Researcher: The target is small nuclear ribonucleoprotein Sm D2, with this sequence: MSLLNKPKSEMTPEELQKREEEEFNTGPLSVLTQSVKNNTQVLINCRNNKKLLGRVKAFDRHCNMVLENVKEMWTEVPKSGKGRKKSKPVNKDRYISKMFLRGDSVIVVLRNPLIAGK

The starting minibinder is: GEEEEEEEIEYLREQLREMVKHLRENPDRAYGAAGALRYFLKDDDPEIRRLAREFIRQVREIIEANQ

In silico complex, binder last:
């Protein structure tokens, strides 16, 4: 029986610990848990309009996380003249070997579909 | 080389400064951040290990002040 359906007030200390483990393994944070366990990449959409493709090394329940081997990706629209017409968007990226990401910057975390078979 | 390594360390330092600034304003969110930073205590680069120790200390001070 899942401890996620039981009121916390009815739980022993041991049940509370097991509930936390169940939450991280089956709940919305499970993508991060699997990334740490399997050293796999995740795609993270951030509130600053950047996307991160990287490996999660540690995280907490607030999605504060440590990432490694990160490709940071974004799009810019260059200003090419004094308000004449909009330039085409340009895709930009950079490599970040080690970073800390605040959880409040995270919109969504997705398993990278390209890593599924390899 | 040496210039790229210093840039990487300074980038991480700025991220950690911003983290601590945010946590001082929102201390309830601090309880897991020190745990996550412990990953860097095992880094091969002694400067990253030193950075991790400094910011873990600051996060713990935030936690203690909030208790």

Modeller: All the structures and binding outcomes here are computed, and none is measured.

Researcher: What do the binder substitutions E18D and A36V do in the first trial?

Modeller: The modelled interface improves, and both are carried forward. In helix 1, Glu18 only grazes target Arg102, whereas the shorter Asp packs against it and forms a salt bridge. Binder His22 gains a hydrogen bond to the same arginine. In helix 2, Ala36 meets only target Ala58, while the branched Val also reaches Phe59, Asp60, Asn64, Met65, Val66 and Phe100. The charge pairing, the fuller packing or both could be responsible.

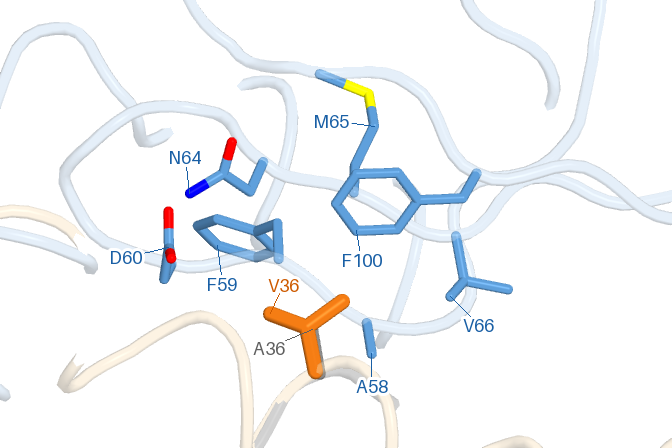
A36V is shown with the old side chain in gray, the new in orange, and target residues including Ala58, Met65 and Phe100 in blue. Each close-up shows one of several predicted models, with close polar atoms joined by dashes; a bond that most other predictions lack is treated as absent in the text.

Researcher: What about L16F in helix 1, with D43E in a loop?

Modeller: Computed binding goes down sharply. Phe16 still lies against target Phe100, and Glu43 keeps the salt bridge to target Lys98 while staying near the like-charged Glu68. Both side chains are larger and nearby packing shifts, with binder Val36 losing target Val66, but the contacts do not explain so large a drop.

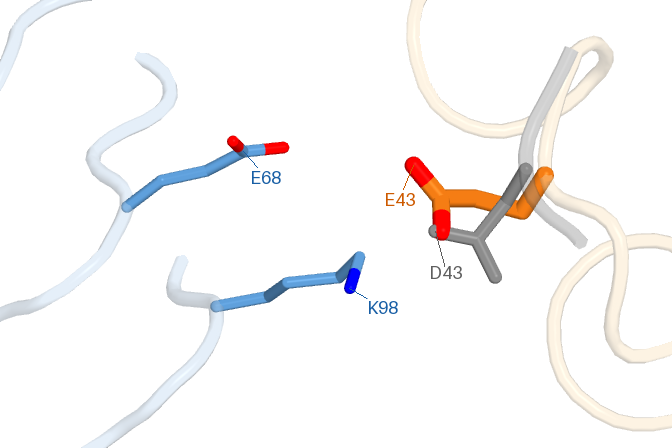
D43E is shown beside target Glu68 and Lys98.

Researcher: How does D18E fare with A33Y?

Modeller: The pair underperforms the best design so far by a wide margin in silico. Returning to Glu18 removes the salt bridge to target Arg102. In helix 2, Tyr33 reaches target Asn64, Phe100 and Arg102, but the backbone hydrogen bond from Ala33 to target Asp60 disappears. Binder Gln15 also loses its hydrogen bond to the target's Phe100 backbone. The added packing apparently cannot replace these polar links.

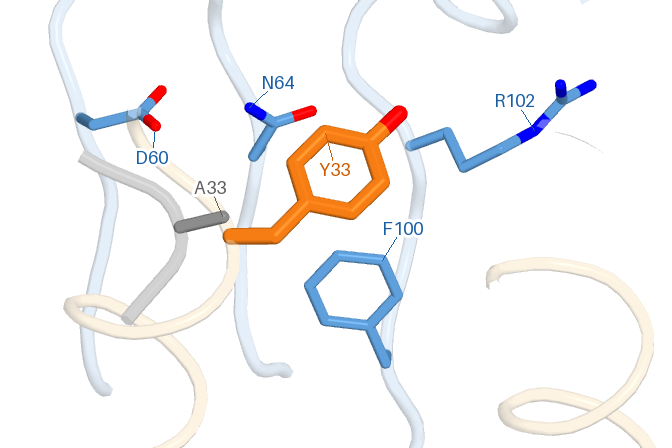
A33Y appears among target Asp60, Asn64, Phe100 and Arg102.

Researcher: And Y11F, Q15H and D18T, all in helix 1?

Modeller: They bring a large predicted loss. Phe11 preserves the tyrosine's packing against target Arg94 and Ile96. Gln15, however, rests on target Met99 and Phe100 and hydrogen-bonds to the latter's backbone, while His only brushes them. Uncharged Thr18 gives up the salt bridge to target Arg102. Those two positions are the likelier causes, though neither is tested alone.

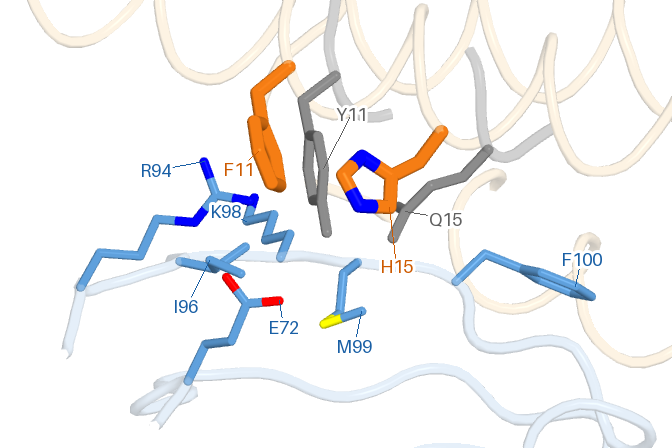
Y11F and Q15H are drawn with target residues including Arg94, Ile96, Met99 and Phe100.

Researcher: What happens with M19L, V36A and E61A?

Modeller: Computed binding is about level, so the best design so far stands. Ala36 retains only target Phe100 from the valine's broad patch. In helix 1, Leu19 keeps the methionine's contact with target Phe100 and adds Arg102, while binder position 61, in helix 3, makes no stable contact either way. Leu19 may compensate for the smaller Ala36, or Val36 may matter less than its contacts suggest.

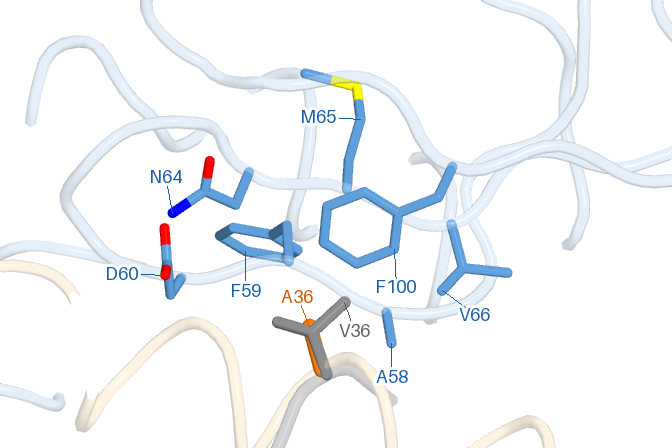
V36A is shown with target residues including Ala58, Val66 and Phe100.

Researcher: How about L16V with A33R?

Modeller: The modelled interaction gets much weaker. Val16 is shorter than Leu and no longer reaches target Phe100. Arg33 only skims target His62 and Asn64, and the backbone hydrogen bond to target Asp60 is gone. Binder Asp18 also loses its salt bridge to target Arg102, a reminder that substitutions can disturb residues they leave unchanged.

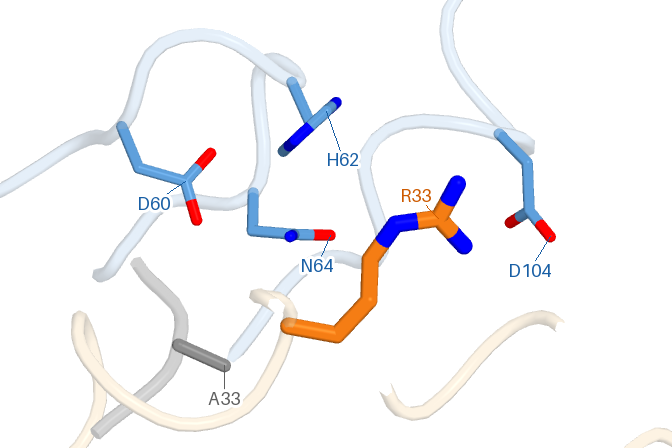
A33R appears with target Asp60, His62, Asn64 and Asp104.

Researcher: What comes of Q15H with F40I?

Modeller: The modelled interface deteriorates severely. The binder cannot be placed reliably on the target, so its new contacts are unknown. Beforehand, Gln15 hydrogen-bonds to the target's Phe100 backbone, and Phe40, in helix 2, rests against target Val66. Both trials containing His15 fare poorly, suggesting that its ring cannot stand in for the flexible amide, but Ile40 may contribute too.

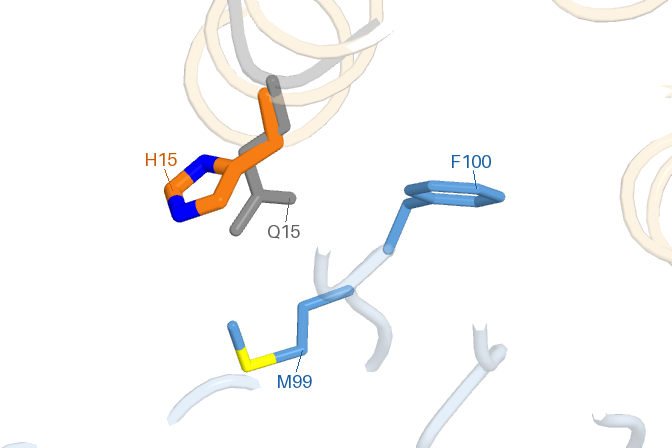
Q15H is drawn with target Met99 and Phe100.

Researcher: And the combination of M19Q, R29S and A33L?

Modeller: Computed binding falls steeply. Gln19 keeps target Phe100 and adds Arg102, and Ser29, in helix 2, meets target His62 as Arg does. Leu33 contacts target Asn64 and Phe100 but lacks the backbone hydrogen bond to Asp60. Tyr, Arg and Leu at binder position 33 all lose that bond, so bulk here probably hinders the helix's close approach, although each comes with other substitutions.

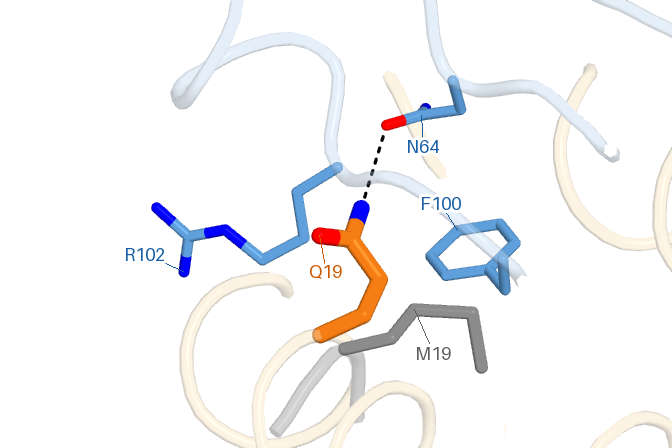
M19Q is shown near target Asn64, Phe100 and Arg102.

Researcher: What do Y11L, M19A and G32D do?

Modeller: They give a predicted gain, and this becomes the best design so far. In helix 2, Gly32 hardly meets target Asp60, whereas Asp32 packs against it and forms a salt bridge with neighbouring Arg61. Leu11 keeps target Ile96 but lets go of Arg94, and little Ala19 still reaches target Phe100. Binder Glu8 adds a hydrogen bond to the target's Ser97 backbone, while binder Val36 loses target Asn64 and Val66. The new salt bridge is a plausible cause, but the three substitutions cannot be separated.

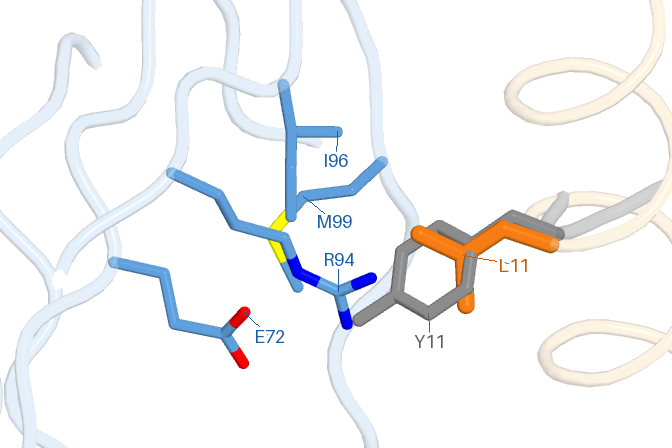
Y11L appears with target Glu72, Arg94, Ile96 and Met99.

Researcher: From that design, what follows from E7A and F55I?

Modeller: The modelled interaction is essentially unchanged, and neither is kept. Position 7 in helix 1 loses a charge and position 55 in helix 3 loses an aromatic ring, but neither engages the target consistently before or after.

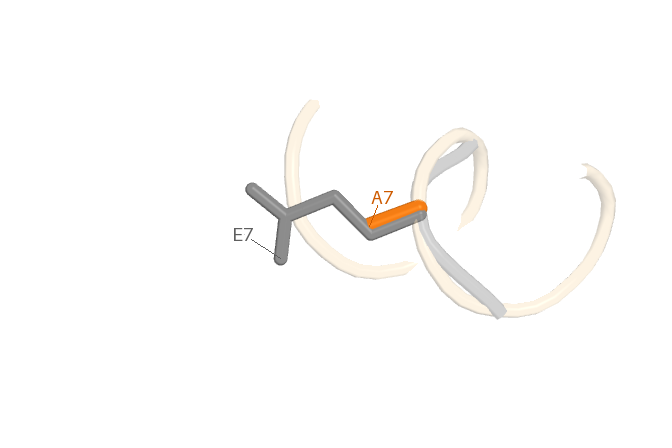
E7A is shown, with no target residue near enough to draw.

Researcher: Suppose E7A comes with I9V and A34R instead?

Modeller: That performs about equally in silico and is set aside. None of these positions has a lasting target contact with either side chain. Arg is tolerated at binder position 34, right beside position 33 in helix 2, probably because adjacent helical residues point in different directions.

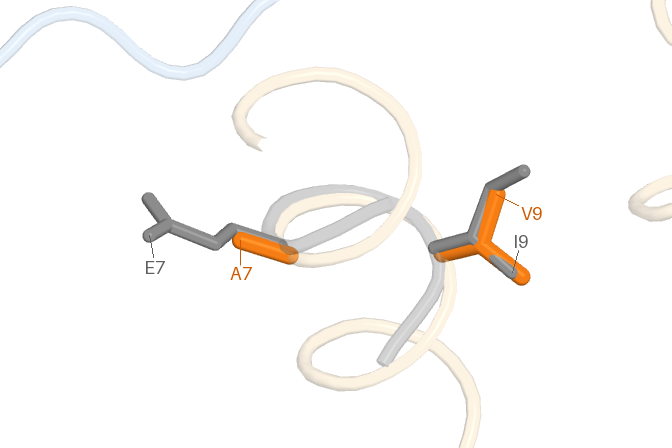
E7A and I9V appear with no target residue in drawing range.

Researcher: What about R17E and E61A?

Modeller: There is no clear predicted gain or loss, so the best design so far stays. One substitution reverses a charge in helix 1 and the other removes one in helix 3, but neither site has a regular partner on the target, before or after.

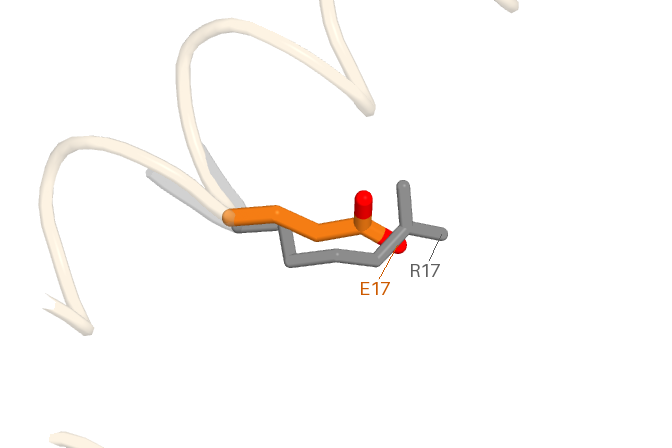
R17E is pictured without target residues, as none lies close enough.

Researcher: And E6A, I9V and E14D?

Modeller: Computed binding holds about steady, and they are not adopted. All three shorten helix 1 side chains that have no settled contact with the target. The Glu-to-Asp change that creates a salt bridge at binder position 18 finds no partner at position 14.

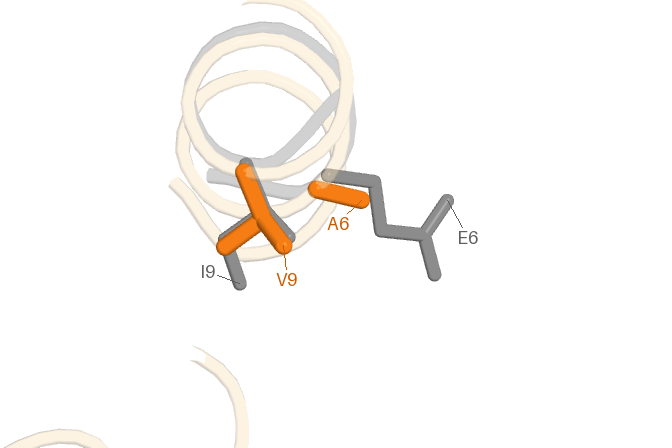
E6A and I9V are shown, with the target too distant to draw.

Researcher: How does E14D do alongside F55I and E61A?

Modeller: It roughly matches the best design so far in silico without replacing it. Old and new side chains alike stay off the interface. Target Phe100 gains contact with binder Phe40 and loses it with binder Val36, with no evident net effect.

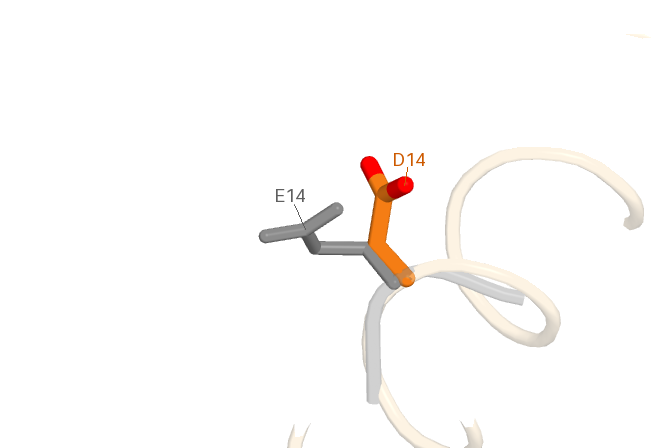
E14D appears with no target residue close enough to include.

Researcher: What is the result of E6A with K21A?

Modeller: The modelled interface is about as good as before, and neither is retained. These helix 1 positions make no persistent target contact, whether charged or trimmed to Ala. Binder His22 loses its hydrogen bond to target Arg102 and gains contact with Asp104, so that bond may be dispensable.

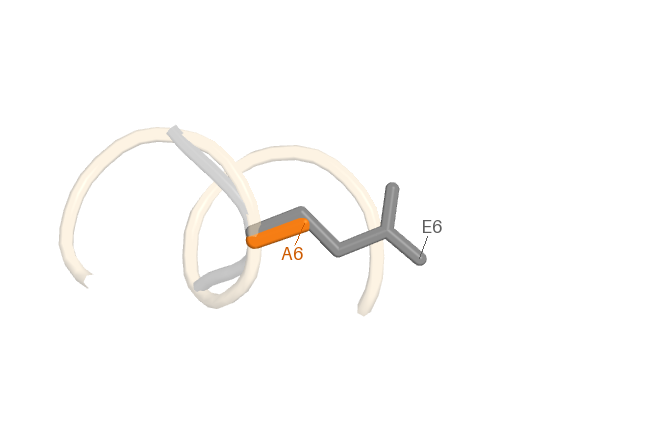
E6A is drawn with no target residue nearby.

Researcher: What do F40V and I48L bring?

Modeller: The modelled interaction gets weaker. Phe40 sits against target Val66, while the smaller Val only grazes Val66 and Lys98. In helix 3, Leu48 meets target Lys98 more fully than Ile does, apparently without compensating. Together with the F40I trial, this suggests that binder position 40 prefers the reach of an aromatic ring to a short, branched side chain, though neither trial isolates it.

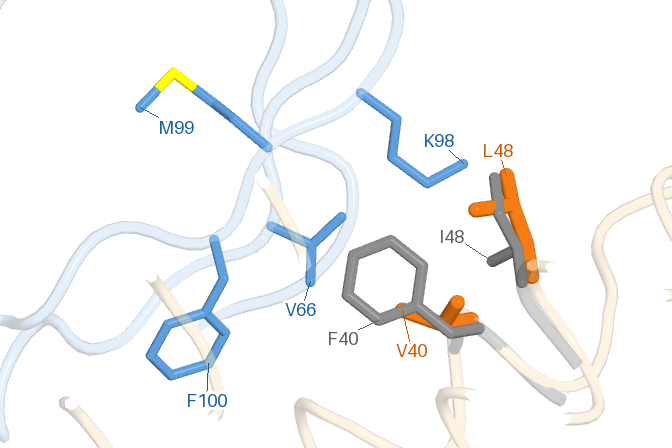
F40V and I48L are shown with target Val66, Lys98, Met99 and Phe100.

Researcher: And L37I with E47R?

Modeller: Computed binding hardly moves, and the pair is not carried forward. In helix 2, Ile37 lies against target Phe100 as Leu does, consistent with their similar size and hydrophobicity. Binder position 47 has no stable target contact as Glu or Arg.

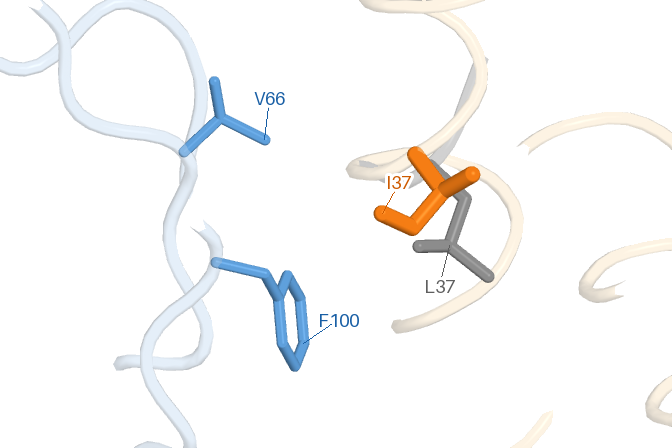
L37I appears beside target Val66 and Phe100.

Researcher: Which design is best overall?

Modeller: The one from the ninth trial, carrying Y11L, E18D, M19A, G32D and A36V. It far outperforms the starting design in silico, and its interface is predicted with confidence. Its sequence is: GEEEEEEEIELLREQLRDAVKHLRENPDRAYDAAGVLRYFLKDDDPEIRRLAREFIRQVREIIEANQ

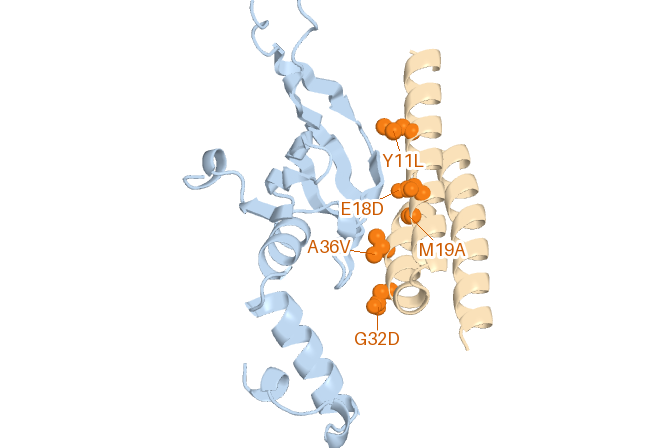
The whole final complex is shown with the target pale blue, the binder pale orange, and side chains that differ from the start as orange spheres.

Researcher: What does this target want from a binder?

Modeller: The predictions favor a hydrophobic centre, formed by helices 1 and 2, against the target's strands. Binder Leu16, Ala19, Val36 and Leu37 gather around target Phe100, while binder Leu11, Leu12 and Phe40 cover target Ile96, Met99 and Val66 respectively. Positions 11, 19, 36 and 37 appear to allow some choice of hydrophobic side chain.

Around that centre, they favor well-placed polar groups: Asp18 for target Arg102, Asp32 for target Arg61, Gln15 for the target's Phe100 backbone, and a small Ala33 whose backbone can reach target Asp60. Binder Glu8, Tyr39 and Asp43 add links to target Ser97, Glu68 and Lys98 respectively, though the first two are never varied.

Because the substitutions come in groups, what to avoid is an inference. The predictions disfavor bulk at binder position 33, His at 15, Glu or Thr at 18, Val or Ile at 40, and replacing Leu16 with Val or Phe, with Glu43 also under suspicion. Changes away from the interface offer little predicted benefit.